# Tuning an antibody against a Dyadobacter acyl carrier protein

The target is an acyl carrier protein from Dyadobacter: MEVESDMKQILISRFQIAKDVITSEAEFKKDLGLDSLDVMELVIELENVFNIHIADEDAASILTFGDAVTCVQAGIRP

The starting antibody Fv, numbered sequentially along each chain: VH: QVQLVESGAEVKKPGSSVKVSCKASGGSFSSQAISWVRQAPGQGPEWMGGIVLILDKAKYAPKFQGRVTITADDFAGTVYMELSSLRSEDTAMYYCAKNGEGNRPRGFAVWGKGTTVTVSS VL: QSVLTQPPSVSAAPGQKVTISCSGSSSNIGGNGVSWYQQLPGTAPKLLIYDNNKRPSGIPDRFSGSKSGTSATLGITGLQTGDEADYYCGTWQSILDGNVVFGGGTKLTVL

The predicted pose of the binder on its target:
Amino acid sequence: MEVESDMKQILISRFQIAKDVITSEAEFKKDLGLDSLDVMELVIELENVFNIHIADEDAASILTFGDAVTCVQAGIRP
Amino acid sequence: QVQLVESGAEVKKPGSSVKVSCKASGGSFSSQAISWVRQAPGQGPEWMGGIVLILDKAKYAPKFQGRVTITADDFAGTVYMELSSLRSEDTAMYYCAKNGEGNRPRGFAVWGKGTTVTVSS
Amino acid sequence: QSVLTQPPSVSAAPGQKVTISCSGSSSNIGGNGVSWYQQLPGTAPKLLIYDNNKRPSGIPDRFSGSKSGTSATLGITGLQTGDEADYYCGTWQSILDGNVVFGGGTKLTVL
């Protein structure tokens, strides 16, 4: 399973974000231009695509793309 | 609230191909992950493969790799499964299925009614 | 051969309890959530249990699930004649993982 590359594709396809700005350190709000609703929609999409559950408190602590990748990887291997 | 409807029953000859459609309605099509599951008479379900629509990425069970192709048409709201080199063993009920809305339940919560493919000489 | 092994049949009287086993390996039941399906004659399967022990909305609590190691169990209490059906276990991870497998089924007869 190619979690990071699939997550990049979701950002590109759903949110129209350029591939080269999606780095591990990129902040969803500051660097990728997502508002709070966009981040919530992203979390829902990640749960659906990867068939995982992300608790609200874990979702609230996601700041960067790297944080999201770590969160999804942890959800796959509980 | 997503509903799945497969295309009508088909009768095919050995060696031919079949393409079955699955119309998804009642939700956002691009956010769906749709699987194809078949069930031969008197047997358990068998996962053939599925497609994650936001990624346009299909995966197939090893048994069907090379014979099955799963594709989608976003404008038609429809997923397709094509099975080639048909044999009598491919006679089965074919379902499309998906998990629940918002990734719950994790399992096939939504099923189409199924469509029969019969392979006979 | 089905990847997951279930007994071919079980039976019990109305009002009784029955359990249906599902046996797999570390690569399926051991690492993935278990789901259970009821299939009434002439219908599509219906999800009864997901994530080992959770019920979708509308499934009564007389249906229960559990998992231990590489085995899973469906429990049905207060059997009704309408519970007579085929029951399948399955495992689930992401479609991207490609490891979606099912049992061969168990026919439940309510005598």

All structures and effects here come from a prediction model rather than from measurement, and real binding may differ.

## CDR-H3 and its neighbors

Q: What happens with histidine in place of heavy-chain Arg104 and alanine in place of light-chain Ser94?

A: Predicted binding is about the same, so the starting design remains the template on which variants are built. Arg104 hydrogen-bonds to target His53, whereas the shorter histidine finds no steady partner. Light-chain position 94 only grazes the target either way. Heavy-chain Asn99 trades its hydrogen bond with target Asn48 for one with Asn51, which may partly offset the losses.

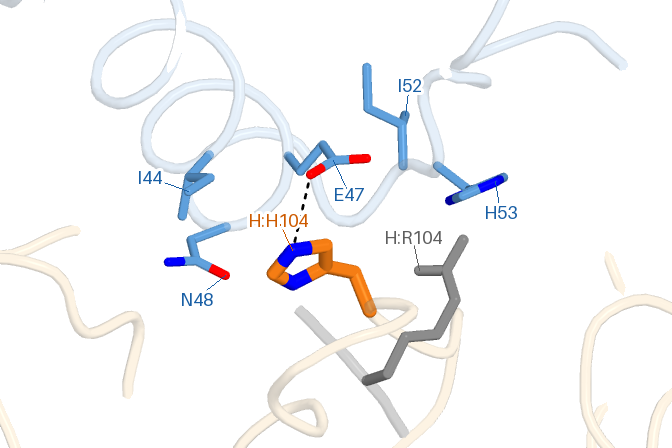
Histidine in place of heavy-chain Arg104 near target Glu47 and His53, with the old side chain gray, the new one orange and target residues blue. These views use one predicted model apiece and draw its polar contacts as dashes; only those that persist from model to model count as bonds in the text.

Q: How about phenylalanine in place of heavy-chain Val52, with serine in place of heavy-chain Arg104?

A: This variant is predicted to bind worse. In the template, Val52 rests against target Val49 and Arg104 bonds to target His53. The variant cannot be placed reliably on the target, so its contacts are unknown and either replacement could be responsible.

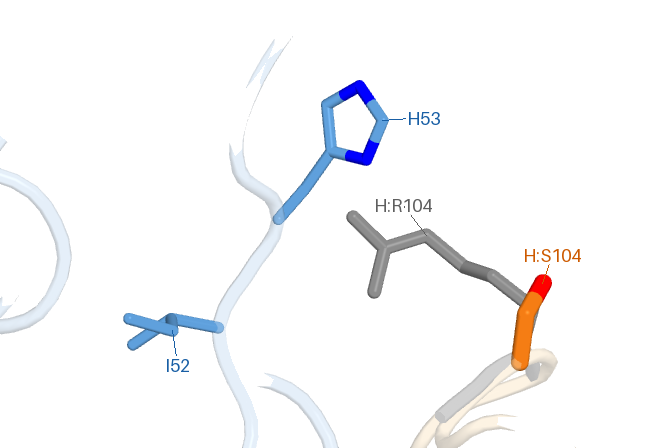
Serine in place of heavy-chain Arg104 beside target Ile52 and His53, with the variant overlaid on the template's pose.

Q: What do aspartate in place of heavy-chain Glu101 and glutamate in place of heavy-chain Gly102 do?

A: Predicted affinity rises, and this becomes the template. Neither new side chain holds a steady target contact, and the old glycine only brushed target Glu47. Nearby, heavy-chain Arg104 gains a salt bridge to Glu47, while Asn99 loses its bond to target Asn48. The pair may act indirectly by reshaping CDR-H3.

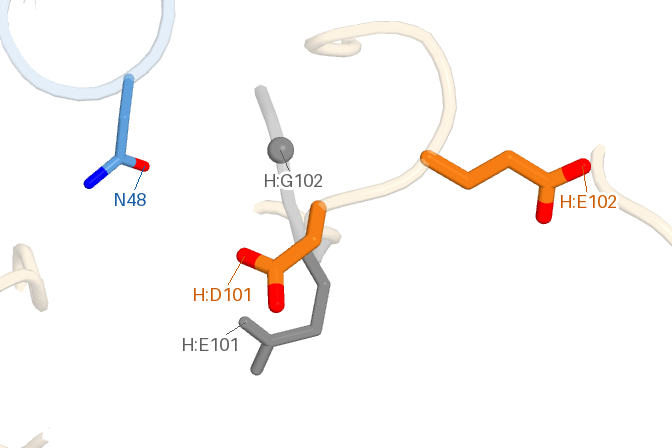
Aspartate and glutamate in place of heavy-chain Glu101 and Gly102 near target Asn48, with the old binder overlaid on the new pose.

Q: What follows from aspartate in place of heavy-chain Asn99 and glutamate in place of heavy-chain Asp101?

A: The pair is computed to be unfavorable. Asn99 lightly touches target Asn48 and Asn51, the aspartate keeps neither contact, and position 101 still has no partner. Heavy-chain Ser31 also loses its backbone hydrogen bond to target Asn48. Extra negative charge may suit this acidic target poorly, though the two replacements cannot be separated.

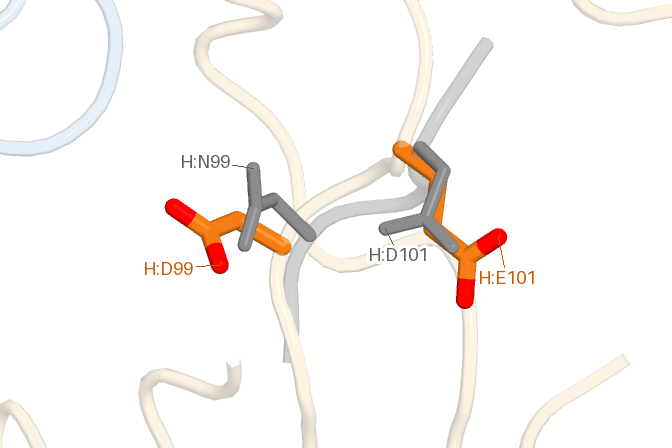
Aspartate and glutamate in place of heavy-chain Asn99 and Asp101, with the old binder overlaid on the new pose and no target residue close enough to draw.

## Around target Asn48 to Asn51

Q: What does lysine in place of heavy-chain Ser31 do?

A: Predicted binding is much weaker. Ser31, in CDR-H1, hydrogen-bonds through its backbone to the target helix at Asn48. Lysine might seem a natural partner for the glutamates nearby, but the variant has no dependable pose. A long side chain probably does not fit where the backbone comes so close.

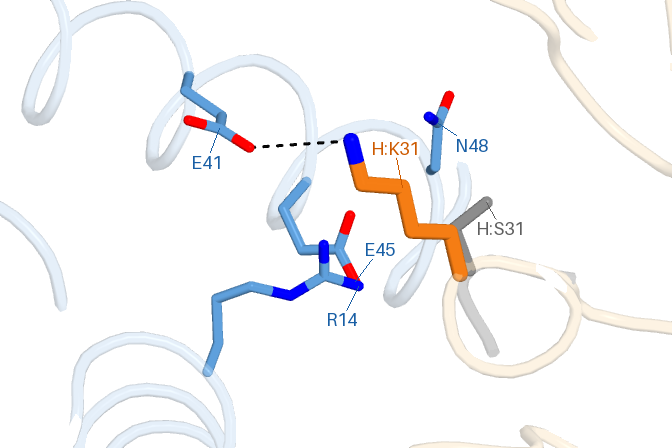
Lysine in place of heavy-chain Ser31, with target Arg14, Glu41, Glu45 and Asn48.

Q: And tryptophan in place of light-chain Leu96?

A: This is predicted to be very harmful. Leu96, in CDR-L3, makes a hydrophobic contact with target Phe50. With tryptophan the model cannot settle on a binding arrangement, suggesting that the rigid double ring needs more room than the site offers.

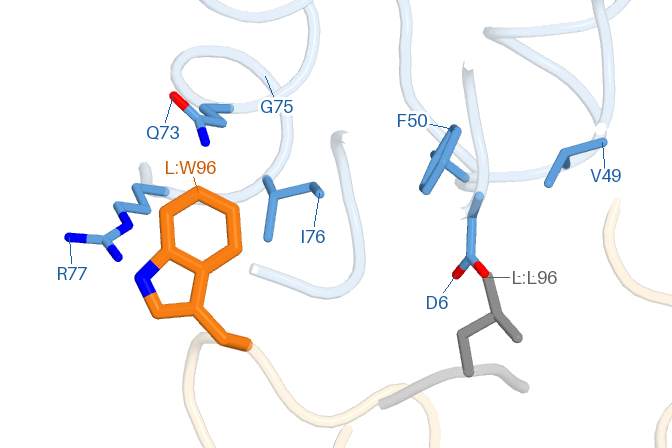
Tryptophan in place of light-chain Leu96 near target Val49, Phe50 and Ile76, with the variant overlaid on the template's pose.

Q: How does phenylalanine in place of heavy-chain Val52 fare alone?

A: Predicted affinity falls sharply. The compact valine in CDR-H2 nestles against target Val49, and swapping it for a ring leaves no trustworthy pose. Crowding is the likely cause, and it could also explain the earlier pair containing this replacement.

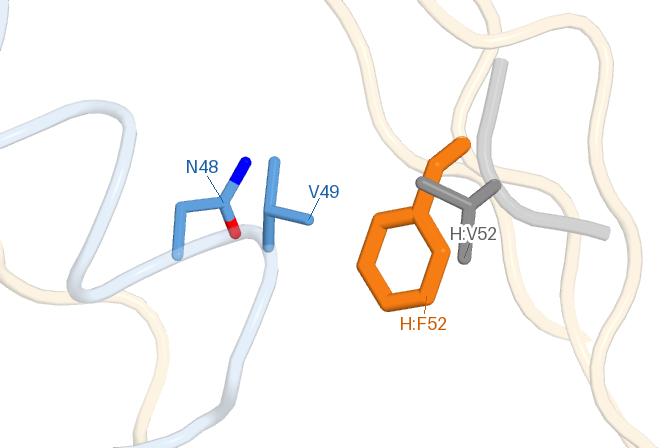
Phenylalanine in place of heavy-chain Val52, beside target Asn48 and Val49.

Q: What about phenylalanine in place of light-chain Trp92?

A: The variant is predicted to bind better and becomes the template. Tryptophan lies against target Asn51, which phenylalanine only skims. However, heavy-chain Asn99 gains a hydrogen bond to Asn51, and light-chain Gln93 gains one to the backbone of target Phe50. The smaller ring seems to let its polar neighbors reach the target.

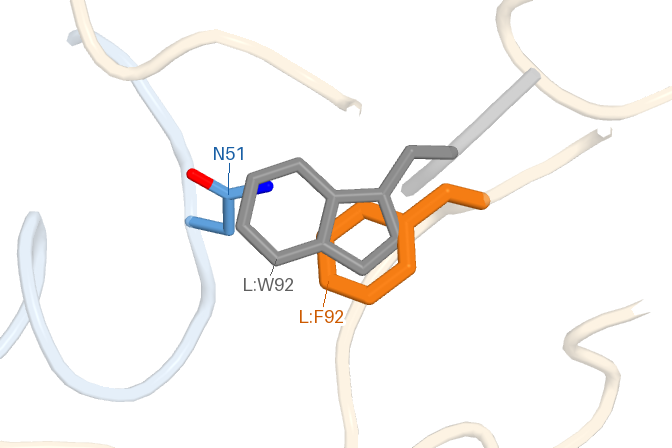
Phenylalanine in place of light-chain Trp92, next to target Asn51.

## CDR-H2 and the target's first helix

Q: What comes of leucine in place of heavy-chain Ile54 and valine in place of heavy-chain Leu55?

A: Together they are computed to be strongly unfavorable. Ile54 makes only glancing contacts with target Ser13, Glu45 and Val49, while Leu55 lies across target Asp6, Gln9 and Ile10. The variant's pose is too uncertain to read. Shortening Leu55 is the more plausible cause, since valine may not span that patch, but it is not tested alone.

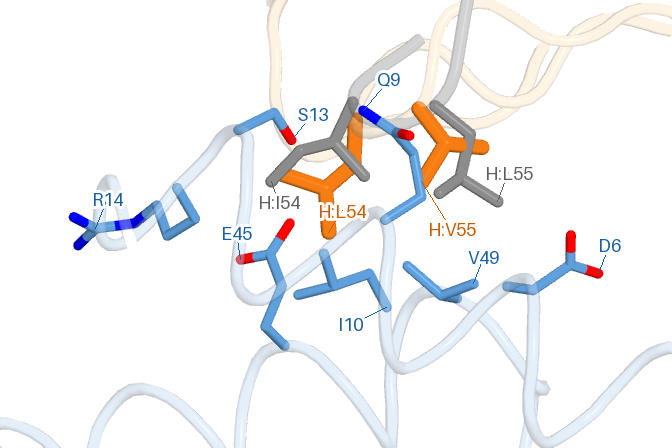
Leucine and valine in place of heavy-chain Ile54 and Leu55 near target Asp6, Gln9, Ile10 and Ser13, with the variant overlaid on the template's pose.

Q: What if there is serine in place of heavy-chain Leu55 and tyrosine in place of light-chain Phe92?

A: Predicted binding is far weaker, with no reliable placement on the target. Serine lacks the nonpolar bulk that leucine sets against the helix, and tyrosine adds a hydroxyl to a ring near target Asn51. Either could hurt, although both variants that shrink Leu55 fare badly.

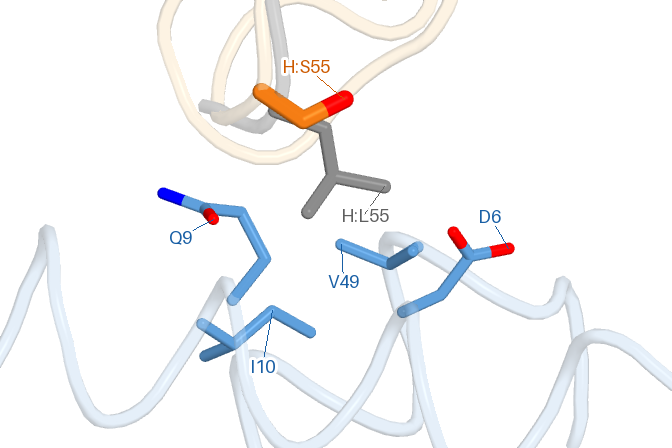
Serine in place of heavy-chain Leu55 near target Asp6, Gln9 and Ile10, with the variant overlaid on the template's pose.

## The loops facing target Asn48, Asn51 and Arg77

Q: What is the effect of glycine in place of heavy-chain Ala33 and glutamate in place of heavy-chain Asp101?

A: The pair is predicted to be helpful and is carried forward, returning position 101 to its starting residue. Neither position contacts the target steadily, before or after. Heavy-chain Gln32 now leans on target Asn48, perhaps because the adjacent glycine lets CDR-H1 settle differently.

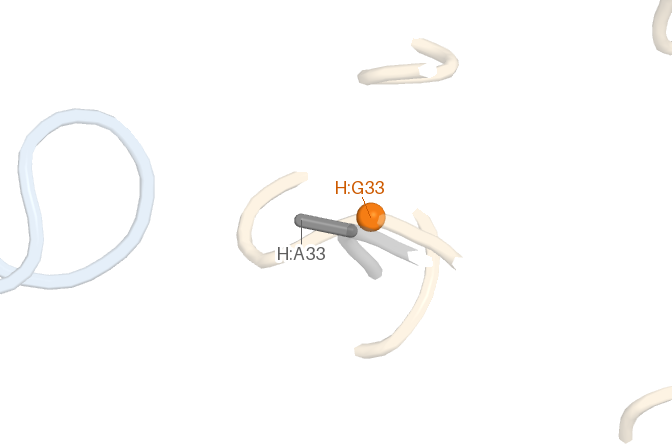
Glycine in place of heavy-chain Ala33, with no target residue close enough to draw.

Q: How do asparagine in place of light-chain Phe92 and alanine in place of light-chain Asp97 fare?

A: Predicted affinity falls. Asp97 forms a salt bridge with target Arg77 and sits against Met1, whereas alanine keeps only a faint touch on Met1. Asn92 loses the ring's slight contact with target Asn51, and light-chain Gln93 loses its hydrogen bonds to target Phe50 and Asn51. New packing by heavy-chain Val52 and Arg106 apparently does not compensate.

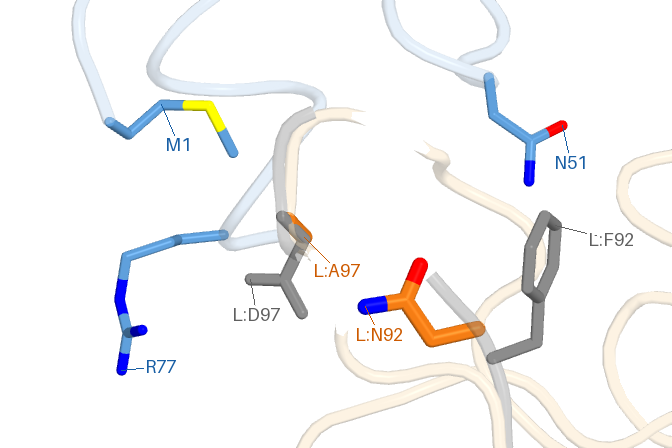
Asparagine and alanine in place of light-chain Phe92 and Asp97, with target Met1, Asn51 and Arg77.

Q: What about serine in place of heavy-chain Pro105 and asparagine in place of heavy-chain Arg106?

A: Predicted binding is stronger, making this the template. Pro105 only brushes target Asn51, while Ser105 hydrogen-bonds to it through the backbone. Unlike proline, serine has a backbone NH and more freedom to turn, either of which could allow that bond. Asn106 gives up only a few weak arginine contacts and may also contribute.

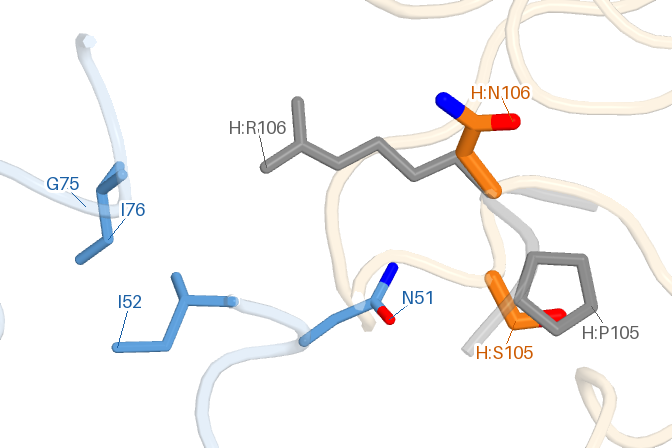
Serine and asparagine in place of heavy-chain Pro105 and Arg106, with target Asn51, Ile52, Gly75 and Ile76.

## CDR-H1, CDR-H2 and the light-chain loops

Q: What do threonine in place of heavy-chain Ser28 and glycine in place of heavy-chain Ser31 do?

A: This variant is predicted to bind worse. Position 28 has no steady target contact in either form. In this template Ser31 hydrogen-bonds to target Glu45, and glycine makes no lasting contact at all. Removing the side chain may leave a gap or loosen the loop, though the threonine could share the blame.

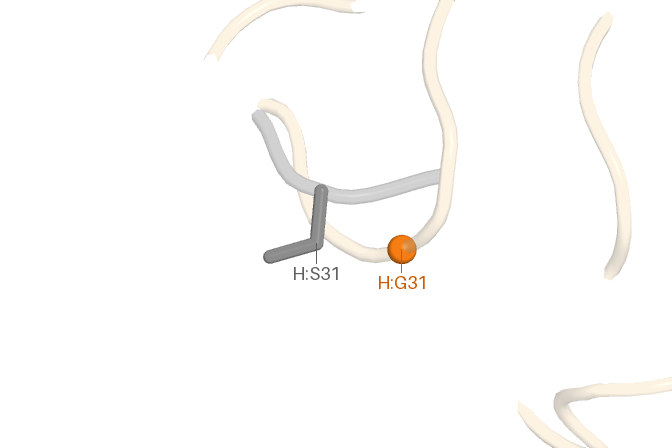
Glycine in place of heavy-chain Ser31, with the old binder overlaid on the new pose and no target residue close enough to draw.

Q: What happens with phenylalanine in place of heavy-chain Lys57, glycine in place of heavy-chain Asn103 and asparagine in place of light-chain Gln93?

A: The combination is predicted to be very harmful. In the template, Lys57 forms salt bridges with target Glu2 and Asp6, Asn103 hydrogen-bonds to target Glu47 and His53, and Gln93 bonds to target Phe50 and Asn51. Three polar anchors change at once and no credible pose remains, so their individual costs are unknown.

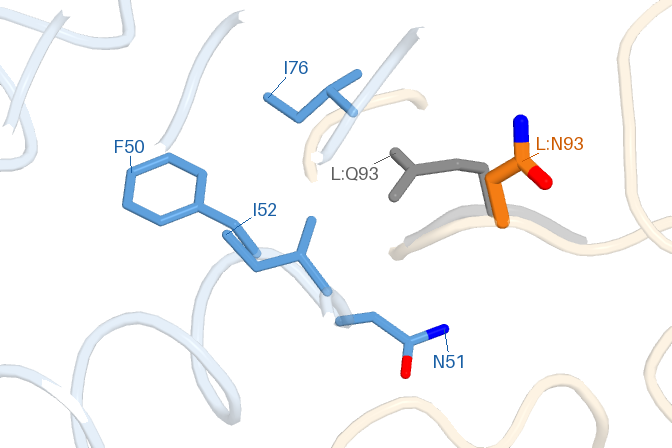
Asparagine in place of light-chain Gln93 near target Phe50, Asn51 and Ile76, with the variant overlaid on the template's pose.

Q: And aspartate in place of heavy-chain Lys57, by itself?

A: Predicted affinity drops steeply, and the pose becomes uncertain. A long, positive side chain paired with target Glu2 and Asp6 gives way to a short, negative one. Both replacements tried here remove the positive charge, pointing to the lost salt bridges, and aspartate probably adds repulsion.

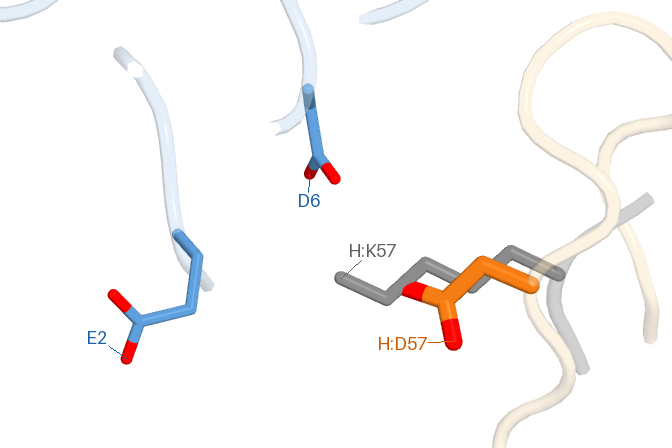
Aspartate in place of heavy-chain Lys57, with target Glu2 and Asp6.

Q: What does serine in place of light-chain Gly31 do?

A: It is predicted to be harmless but no real help, so the template stays. The glycine in CDR-L1 has no steady contact, and serine merely grazes target Arg77, as might be expected at the edge of an interface.

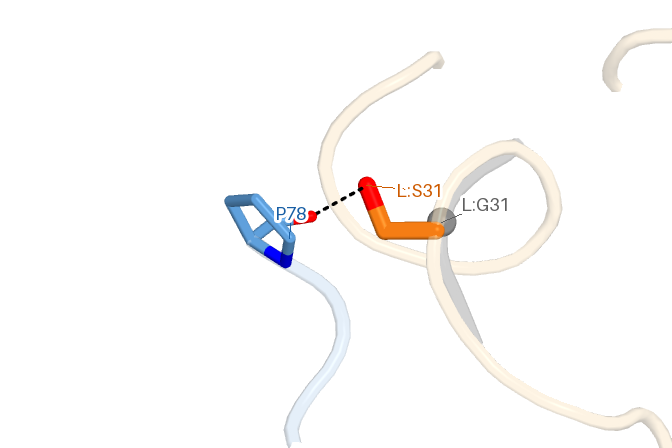
Serine in place of light-chain Gly31, near target Pro78.

Q: What comes of alanine in place of heavy-chain Ser31, leucine in place of heavy-chain Ile54 and serine in place of light-chain Gly31?

A: The trio is computed to be favorable and is kept. Ala31 exchanges serine's bond to target Glu45 for light contacts with Glu45, Asn48 and Val49, so that bond appears dispensable. Ile54 presses against target Arg14 and Glu45, whereas Leu54 skims Ile10, Ser13, Glu45 and Val49. The light-chain serine has no steady partner.

These local contacts do not explain the gain. It may come from a shift in fit, since light-chain Gln93 now packs against target Ile76 and light-chain Asp97 regains its salt bridge to target Arg77.

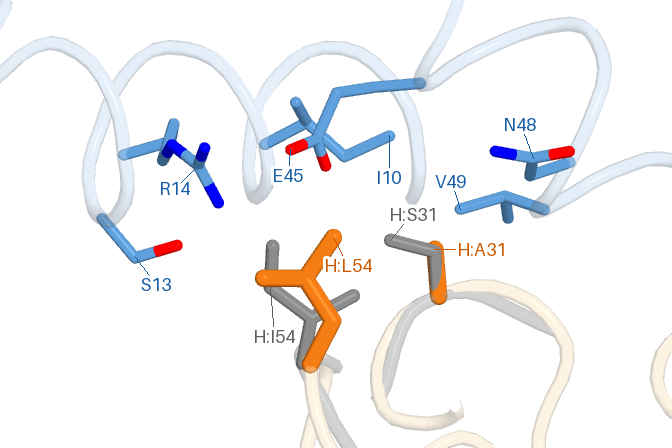
Alanine and leucine in place of heavy-chain Ser31 and Ile54, with target Ile10, Ser13, Glu45, Asn48 and Val49.

## What this target wants from a binder

That last variant is the best overall, with a confidently modelled interface and far stronger predicted binding than the start. It keeps heavy-chain Ala31, Gly33, Leu54, Glu102, Ser105 and Asn106, plus light-chain Ser31 and Phe92.

Its sequence: VH: QVQLVESGAEVKKPGSSVKVSCKASGGSFSAQGISWVRQAPGQGPEWMGGIVLLLDKAKYAPKFQGRVTITADDFAGTVYMELSSLRSEDTAMYYCAKNGEENRSNGFAVWGKGTTVTVSS VL: QSVLTQPPSVSAAPGQKVTISCSGSSSNIGSNGVSWYQQLPGTAPKLLIYDNNKRPSGIPDRFSGSKSGTSATLGITGLQTGDEADYYCGTFQSILDGNVVFGGGTKLTVL

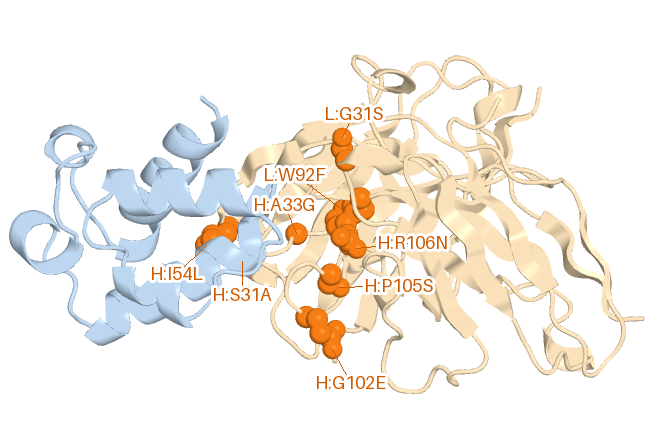
The final complex, with the target pale blue, the binder pale orange and side chains that differ from the start shown as orange spheres.

On the target's first helix, the predictions favor a positive side chain at heavy-chain 57 facing Asp6, and a leucine-sized one at heavy-chain 55 covering Asp6, Gln9 and Ile10. Near target Asn48 and Val49, they favor alanine or serine at heavy-chain 31, glutamine at 32 and a compact valine at 52.

From target Glu47 to His53, the favored contacts are largely hydrogen bonds. Heavy-chain Asn103 reaches Glu47 and His53, the heavy-chain Ser105 backbone meets Asn51, and light-chain Gln93 bonds to Phe50 and Asn51, with phenylalanine preferred over tryptophan next door at 92. Heavy-chain Arg104 lies against target Ile52 and His53, light-chain Leu96 covers Phe50, and light-chain Asp97 pairs with Arg77.

The predictions argue most clearly against lysine at heavy-chain 31, large rings at heavy-chain 52 or light-chain 96, and negative charge at heavy-chain 57. Shrinking heavy-chain Leu55 or removing the charge of light-chain Asp97 also looks unfavorable, though that evidence comes only from combined replacements.